# Mutating a minibinder against a bacterial methionine–tRNA ligase

The binder covered a patch of strands and loops on a bacterial methionine–tRNA ligase, where small and hydrophobic side chains lay alongside exposed charges. All structures and binding effects here were model predictions, and experiments might show otherwise.

Target sequence: MGHQGGRRCICRRCRIRGERRMIDIDQFMEIELRTATIVTAERVPETDRLMRLEVDTGGETRQLVAGIAGSYKADELPGMKITVVVNLQPATIRGVESNGMVLAANTDDGPVLVTFAKDVPNGARVR

Starting binder, 63 residues: QYSEAELRELVENIAISFAEEMRGREPTEEDLRERIRMFAARMFYDDAEELFRLVYRRVFLGQ

A model of the two together, with the target as the first chain:
Amino acid sequence: MGHQGGRRCICRRCRIRGERRMIDIDQFMEIELRTATIVTAERVPETDRLMRLEVDTGGETRQLVAGIAGSYKADELPGMKITVVVNLQPATIRGVESNGMVLAANTDDGPVLVTFAKDVPNGARVR
Amino acid sequence: QYSEAELRELVENIAISFAEEMRGREPTEEDLRERIRMFAARMFYDDAEELFRLVYRRVFLGQ
Repeated sequence: MGHQGGRRCICRRCRIRGERRMIDIDQFMEIELRTATIVTAERVPETDRLMRLEVDTGGETRQLVAGIAGSYKADELPGMKITVVVNLQPATIRGVESNGMVLAANTDDGPVLVTFAKDVPNGARVR
Repeated sequence: QYSEAELRELVENIAISFAEEMRGREPTEEDLRERIRMFAARMFYDDAEELFRLVYRRVFLGQ
């Protein structure tokens, strides 16, 4: 439908792909985002894009798996300040448990990690 | 953006990971959909439905 340039939309809530779904503030605040520092990083064996990260979220460390190896080499990651979803259900990816998810901008050249314009402590709530 | 080779590797990685998780169980389409959403998010792949179709063919149709 959208490819034809017509005015008709078959979606009851969205004419084509332009309508943004809205959430309320309580839904947003349910997502727990925290500042963190990457402590270690290594590429997941037998993969080209998966990175295993150990991150300090301000009182604990936790393991994440992220498809950022196309954008970042493992040796440049330690020390980077990042944003992490800490209340996401665990997942196992290529046999490696991921306890959260790192935030990144999804660009044409690959993912770019979300960081902070000023120095921040680990474990601060991001909203 | 994923090249053809990168997409083939992504599909293969999901299929391997899914097979490891489903060991001892009969996999269902819903099991795969949940897996795809989790994997796509961490791989920064926006079109999870396309990814599902590609992996479905690989896993359930032997393609």

The binder's first helix faced target Asp48, Arg49 and Arg94. Its second helix crossed target Ala91, Ile93 and Gly67, and the following loop reached target Ala104, Asn106 and Pro111. Every mutation was made in the binder, and each variant was compared with the parent sequence, the best design up to that point.

## Variant 1

The predicted effect of arginine 35 to phenylalanine and arginine 42 to histidine on binding was positive, and this became the parent sequence. Binder Phe35 only grazed target Thr92, where arginine had hydrogen-bonded to the backbone. Binder His42 kept the backbone bond to target Gly67 and packing on Ile93, but shed arginine's other contacts. These losses did not explain the gain.

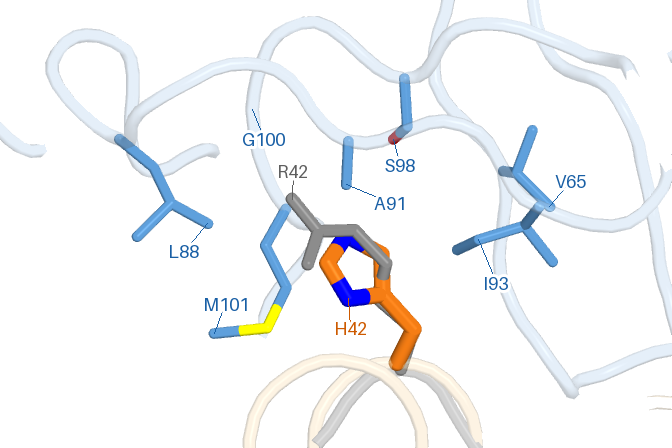
Arginine 42 to histidine near target Ile93, Ser98 and Met101, with the old side chain gray, the new one orange and target residues blue. Only one of the repeated predictions is pictured each time, with dashes for its possible hydrogen bonds; the text counts only contacts that most of the models share.

## Variant 2

Given tyrosine 2 to glutamate, serine 17 to threonine, phenylalanine 35 to isoleucine and phenylalanine 44 to asparagine, the model expected greatly diminished binding. No reliable pose emerged. The parent's Phe44 had rested on target Ile68, Ala104 and Pro111, a nonpolar surface that probably suited asparagine poorly.

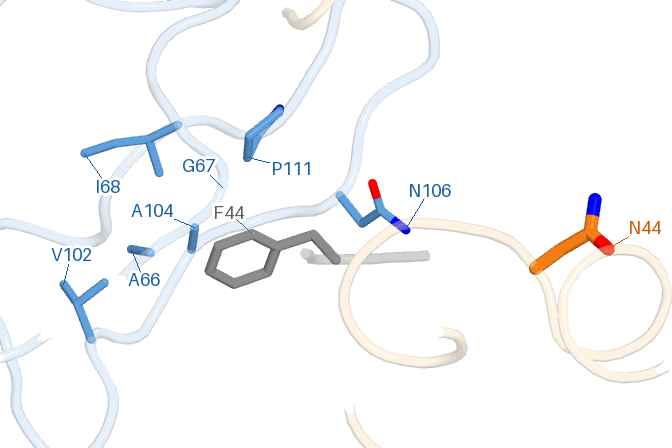
Phenylalanine 44 to asparagine, overlaid on the parent's pose, near target Ile68, Ala104 and Pro111.

## Variant 3

There was reason to expect much weaker binding from tyrosine 2 to tryptophan, glutamate 6 to proline, phenylalanine 44 to tyrosine and aspartate 46 to methionine. The binder could not be placed confidently. Proline could not replace binder Glu6's salt bridge to target Arg49 and might have disturbed the helix, while methionine was ill suited to binder Asp46's hydrogen bond with target Asn106.

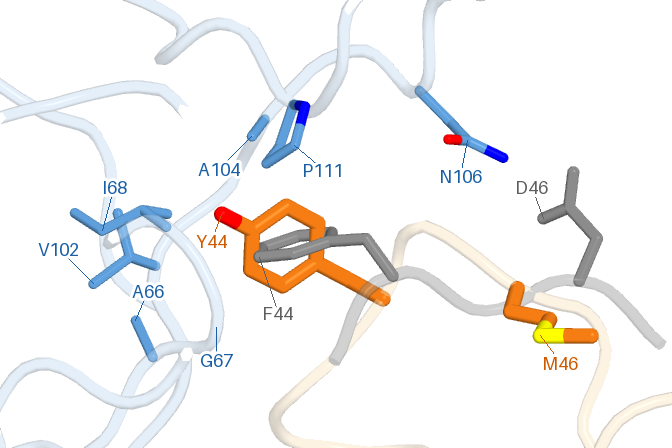
Phenylalanine 44 to tyrosine and aspartate 46 to methionine near target Ala104, Asn106 and Pro111.

## Variant 4

Checked in silico, glutamine 1 to alanine with phenylalanine 39 to isoleucine looked like a downgrade. The binder's first residue traded a backbone hydrogen bond with target Asp108 for one with Arg49, and binder Glu9 stopped packing on target Asp48. Binder Ile39 still met target Ile93, though perhaps less fully than the ring had.

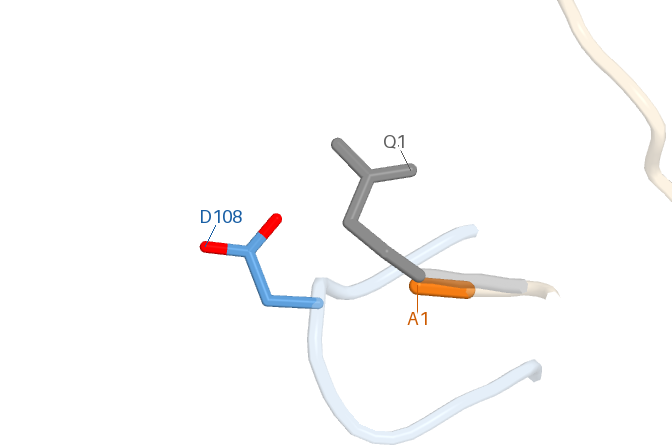
Glutamine 1 to alanine, shown with target Asp108.

## Variant 5

The computed effect of asparagine 13 to aspartate, serine 17 to threonine, phenylalanine 39 to tyrosine and phenylalanine 44 to alanine was strongly negative. The complex had no dependable arrangement. Alanine's methyl group probably left bare much of the target's Ile68, Ala104 and Pro111 surface, although the other mutations could have contributed.

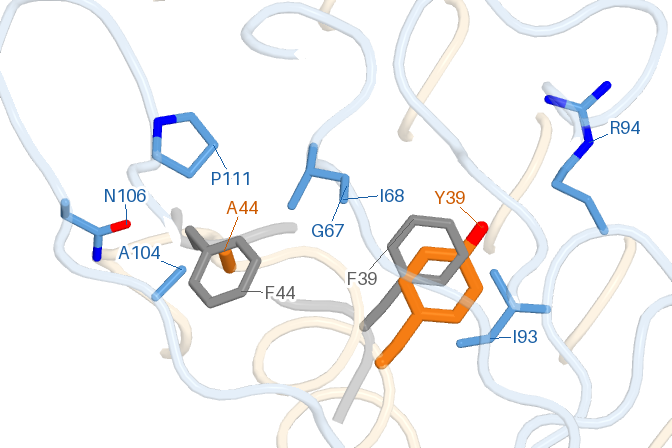
Phenylalanine 44 to alanine and phenylalanine 39 to tyrosine, with target Ile68, Ile93 and Pro111.

## Variant 6

Given tyrosine 2 to phenylalanine and asparagine 13 to aspartate, the model expected essentially unaltered binding, and the parent sequence stayed. Binder Phe2 lay against target Arg49 as tyrosine had, suggesting the hydroxyl was dispensable. Binder Asp13 exchanged asparagine's hydrogen bond and packing with target Arg94 for a salt bridge. Exposed charge pairs compete with water, which might explain the even trade.

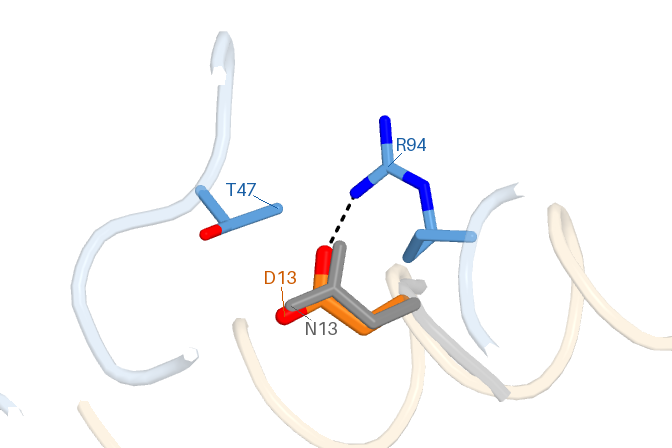
Asparagine 13 to aspartate near target Thr47 and Arg94.

## Variant 7

Asparagine 13 to glutamate with isoleucine 16 to alanine gave reason to expect weaker binding. Binder Glu13 formed a salt bridge with target Arg94, but Ala16 lost isoleucine's packing on that residue and Ser17 lost its hydrogen bond to the Arg94 backbone. Charge pairing apparently could not make up for the looser fit around the arginine.

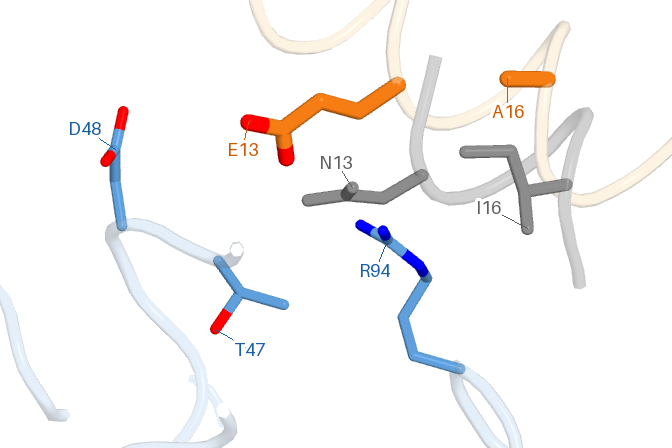
Asparagine 13 to glutamate and isoleucine 16 to alanine near target Thr47, Asp48 and Arg94.

## Variant 8

In silico, phenylalanine 39 to tyrosine with phenylalanine 44 to leucine came out as a downgrade. Binder Tyr39 still leaned on target Ile93. Binder Leu44 kept target Ala104, Pro111 and the backbone bond to Asn106 but missed Ile68, suggesting that leucine was too small to span the site. Binder Ile16 also slipped off target Arg94.

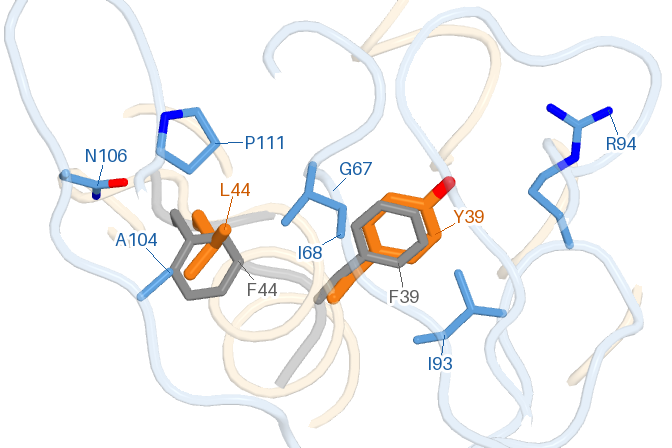
Phenylalanine 44 to leucine and phenylalanine 39 to tyrosine, with target Ile68, Ile93 and Ala104.

## Variant 9

The modelled effect of glutamate 6 to arginine and serine 17 to threonine was strongly negative. Binder position 6 switched its salt bridge from target Arg49 to Asp48, and binder Tyr2 came off Arg49. Binder Thr17 merely brushed target Arg94 and Gly95, without serine's hydrogen bond. The first helix seemed to have loosened at both ends.

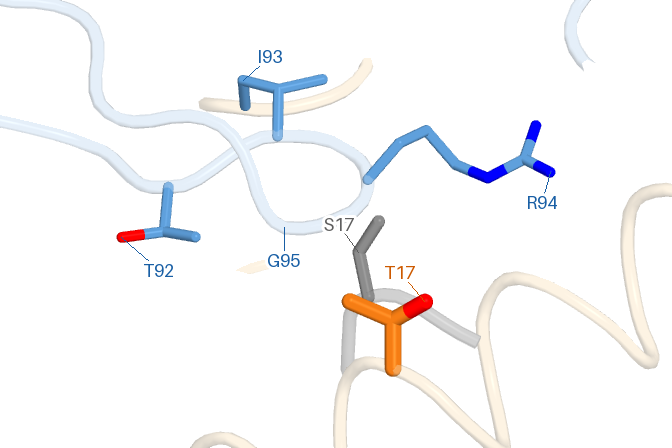
Serine 17 to threonine near target Ile93, Arg94 and Gly95.

## Variant 10

With glutamate 6 to arginine and phenylalanine 35 to leucine, the model expected sharply diminished binding. It found no trustworthy pose. Binder Phe35 had hardly touched target Thr92, so the likelier cause was putting a positive charge where glutamate had paired with target Arg49.

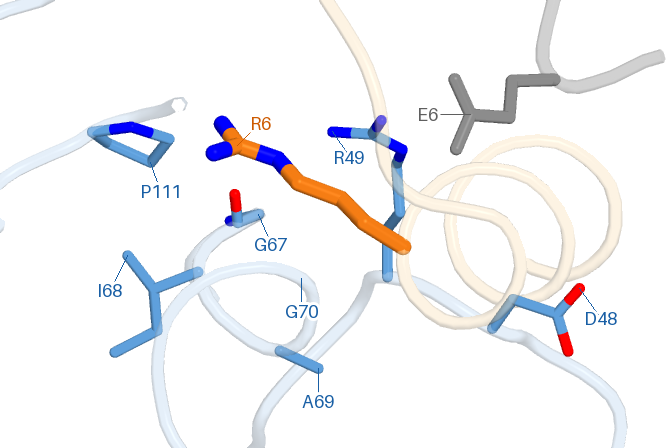
Glutamate 6 to arginine, overlaid on the parent's pose, near target Asp48 and Arg49.

## Variant 11

There was reason to expect that histidine 42 to lysine and methionine 43 to asparagine made binding far weaker. The placement was uncertain. Binder His42 had packed on target Ile93, and Met43 on target Arg49, Leu50 and Gly67. A flexible charge and a polar amide may have been costly to bury there.

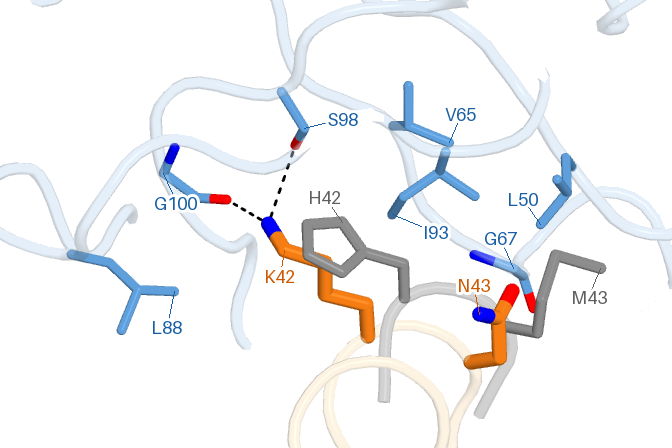
Histidine 42 to lysine and methionine 43 to asparagine near target Leu50, Gly67 and Ile93.

## Variant 12

Checked in silico, tyrosine 2 to phenylalanine, asparagine 13 to aspartate, isoleucine 14 to glycine and methionine 43 to alanine looked like an upgrade, and all were carried into the new parent sequence. Binder Phe2 stayed on target Arg49, and Asp13 both packed and paired with target Arg94. Position 14 had no steady target contact before or after.

Binder Ala43 gave up methionine's packing and only skimmed target Gly67, while neighbouring Phe44 gained packing on target Gly67 and Asn106. Less bulk may have let the ring settle. Since the first two mutations had been neutral in variant 6, the gain probably required the change at 14, at 43 or at both.

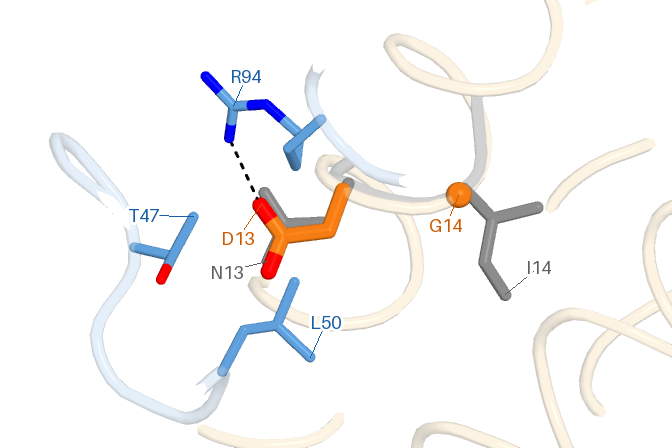
Asparagine 13 to aspartate and isoleucine 14 to glycine, with target Thr47, Leu50 and Arg94.

## Variant 13

The predicted effect of aspartate 13 to glutamate, serine 17 to aspartate, methionine 38 to tyrosine and histidine 42 to asparagine was heavily negative. No convincing pose remained. Binder Met38 had covered target Ala91 and Ile93, while His42 had met Ile93 and hydrogen-bonded to the target Gly100 backbone. Reshaping both while altering the contacts with target Arg94 may have unseated both helices.

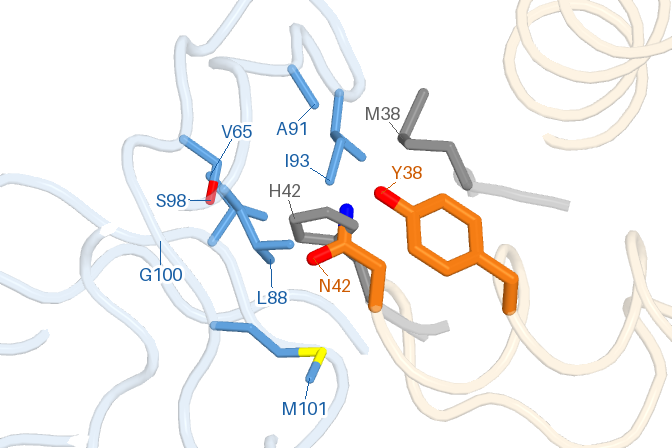
Histidine 42 to asparagine and methionine 38 to tyrosine near target Ala91, Ile93 and Gly100.

## Variant 14

Given aspartate 13 to serine, serine 17 to arginine, glutamate 20 to lysine and phenylalanine 44 to methionine, the model expected much poorer binding. The binder shifted, and positions 13, 17 and 20 lost their hold on target Arg94 and Gly95, plausibly because positive charges now faced an arginine. Binder Met44 retained target Gly67, Val102 and Ala104 but lost Ile68, Asn106 and Pro111.

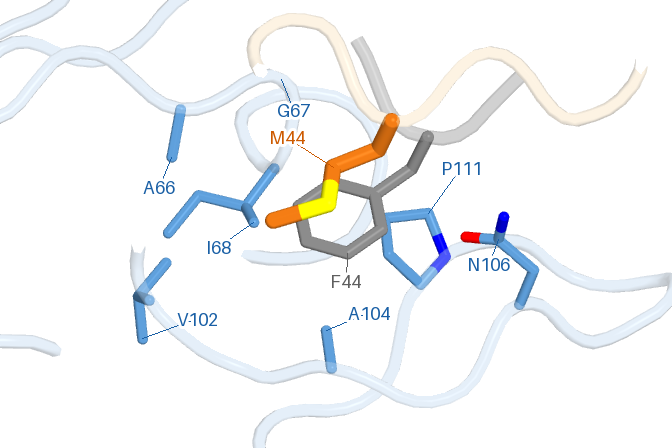
Phenylalanine 44 to methionine near target Gly67, Val102 and Ala104.

## Variant 15

Far weaker binding was to be expected from phenylalanine 2 to tryptophan, glutamate 20 to histidine, alanine 41 to valine and phenylalanine 44 to threonine. The model could not settle on a pose. Threonine was probably too small and polar for binder Phe44's site. The mutations also removed binder Glu20, which had hydrogen-bonded to the target Gly95 backbone, and added bulk beside target Met101.

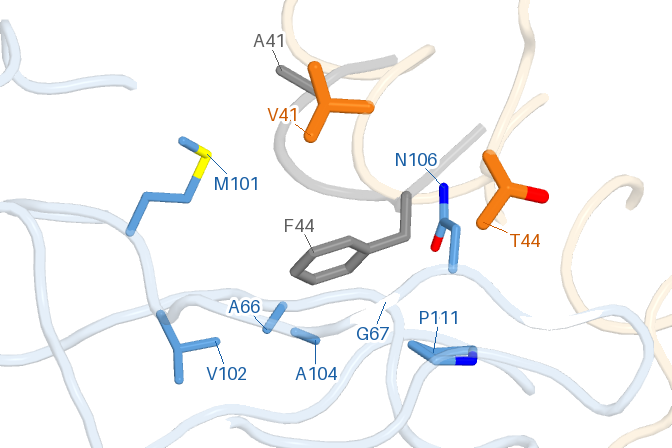
Phenylalanine 44 to threonine and alanine 41 to valine, overlaid on the parent's pose, near target Met101, Val102 and Ala104.

## Variant 16

In silico, glutamate 6 to tryptophan, aspartate 13 to methionine, serine 17 to leucine and alanine 43 to glutamine looked like a major downgrade. Binder Trp6 and Met13 packed on target Arg49 and Leu17 on target Arg94, replacing the salt bridges and hydrogen bond made from those positions. Binder Gln43 made only glancing contact. Binder Glu9 and Glu20 picked up salt bridges to the two arginines, apparently without compensating.

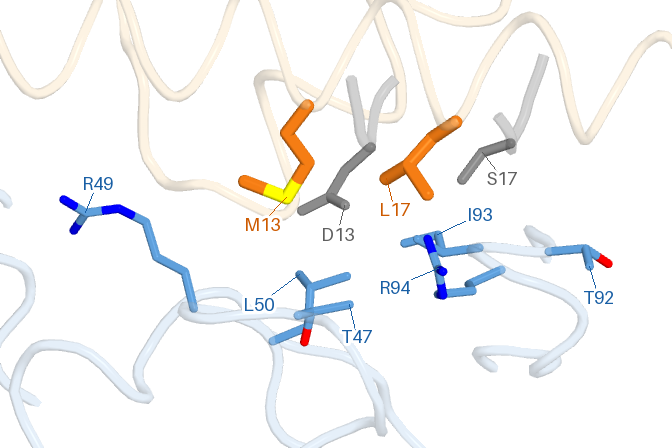
Aspartate 13 to methionine and serine 17 to leucine near target Arg49, Leu50 and Arg94.

## Variant 17

The computed effect of glutamate 9 to glutamine, aspartate 13 to glutamate, glutamate 20 to asparagine and alanine 43 to isoleucine was strongly negative. Binder Gln9 removed a like-charge pairing with target Asp48, and Glu13 kept the salt bridge to target Arg94 without the packing. Binder Asn20 lost the bond to target Gly95. Binder Phe44 came off target Val102 and Asn106, possibly displaced by the bulkier Ile43.

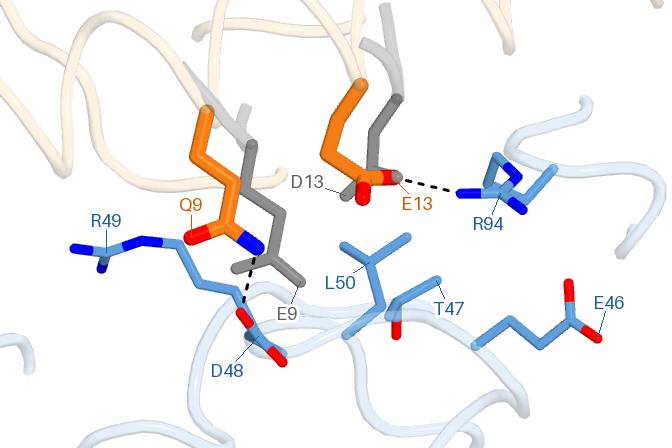
Aspartate 13 to glutamate and glutamate 9 to glutamine near target Asp48, Arg49 and Arg94.

## Variant 18

Given glutamate 6 to proline, glutamate 20 to phenylalanine, alanine 43 to serine and phenylalanine 44 to tyrosine, the model expected greatly reduced binding. It offered no reliable placement. The binder lost the acids that had engaged target Arg49 and Gly95, and the added hydroxyls may have fitted poorly around target Gly67 and Ile68.

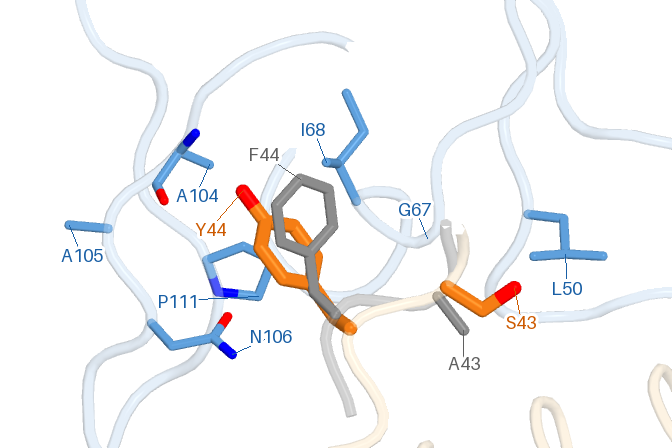
Phenylalanine 44 to tyrosine and alanine 43 to serine, overlaid on the parent's pose, near target Gly67, Ile68 and Pro111.

## Variant 19

There was reason to expect much weaker binding from serine 17 to aspartate, glutamate 20 to lysine, phenylalanine 44 to tyrosine and aspartate 46 to glutamate. The pose was again uncertain. The binder's hydrogen bonds to target Arg94, Gly95 and Asn106 were all put at risk, so tyrosine's hydroxyl could not be singled out.

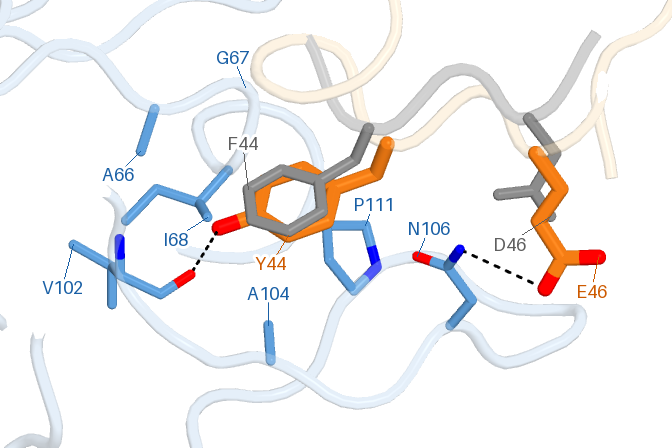
Phenylalanine 44 to tyrosine and aspartate 46 to glutamate near target Ala104, Asn106 and Pro111.

## The resulting design

Variant 12 was the best overall, with a confidently modelled interface and far better predicted binding than the starting binder. It carried Phe35 and His42 from variant 1, plus Phe2, Asp13, Gly14 and Ala43.

Final binder: QFSEAELRELVEDGAISFAEEMRGREPTEEDLREFIRMFAAHAFYDDAEELFRLVYRRVFLGQ

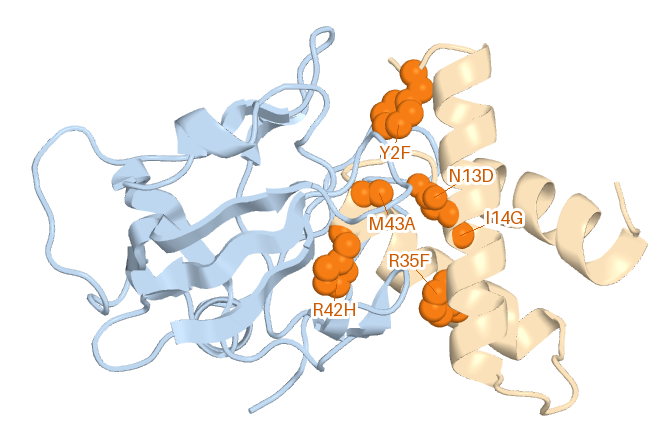
The final complex, with the target pale blue, the binder pale orange and side chains that differ from the start as orange spheres.

## What the predictions favored

Mutations always came in groups, so preferences at single positions remained inferences. The predictions favored phenylalanine at binder position 44, spread over target Gly67, Ile68, Val102, Ala104, Asn106 and Pro111. Every variant replacing it fared worse, even with leucine or tyrosine. Beside it, the best design had a small alanine at 43 and Asp46 hydrogen-bonded to target Asn106. Binder Met38, Phe39 and His42 supplied packing around target Ile93.

Along the first helix, the predictions favored meeting each target arginine with both an acid and a nonpolar group: binder Glu6 and Phe2 for Arg49, and binder Asp13 and Ile16 for Arg94. Tyrosine at 2 and asparagine at 13 served about as well in a paired comparison. Binder Ser17 and Glu20 hydrogen-bonded to the target backbone at Arg94 and Gly95, and every variant changing either fared far worse.

The predictions argued against positive charges facing those arginines, proline at 6, anything larger than serine at 17, and trading the first helix's polar contacts for hydrophobic bulk. A new salt bridge did not by itself signal better predicted binding.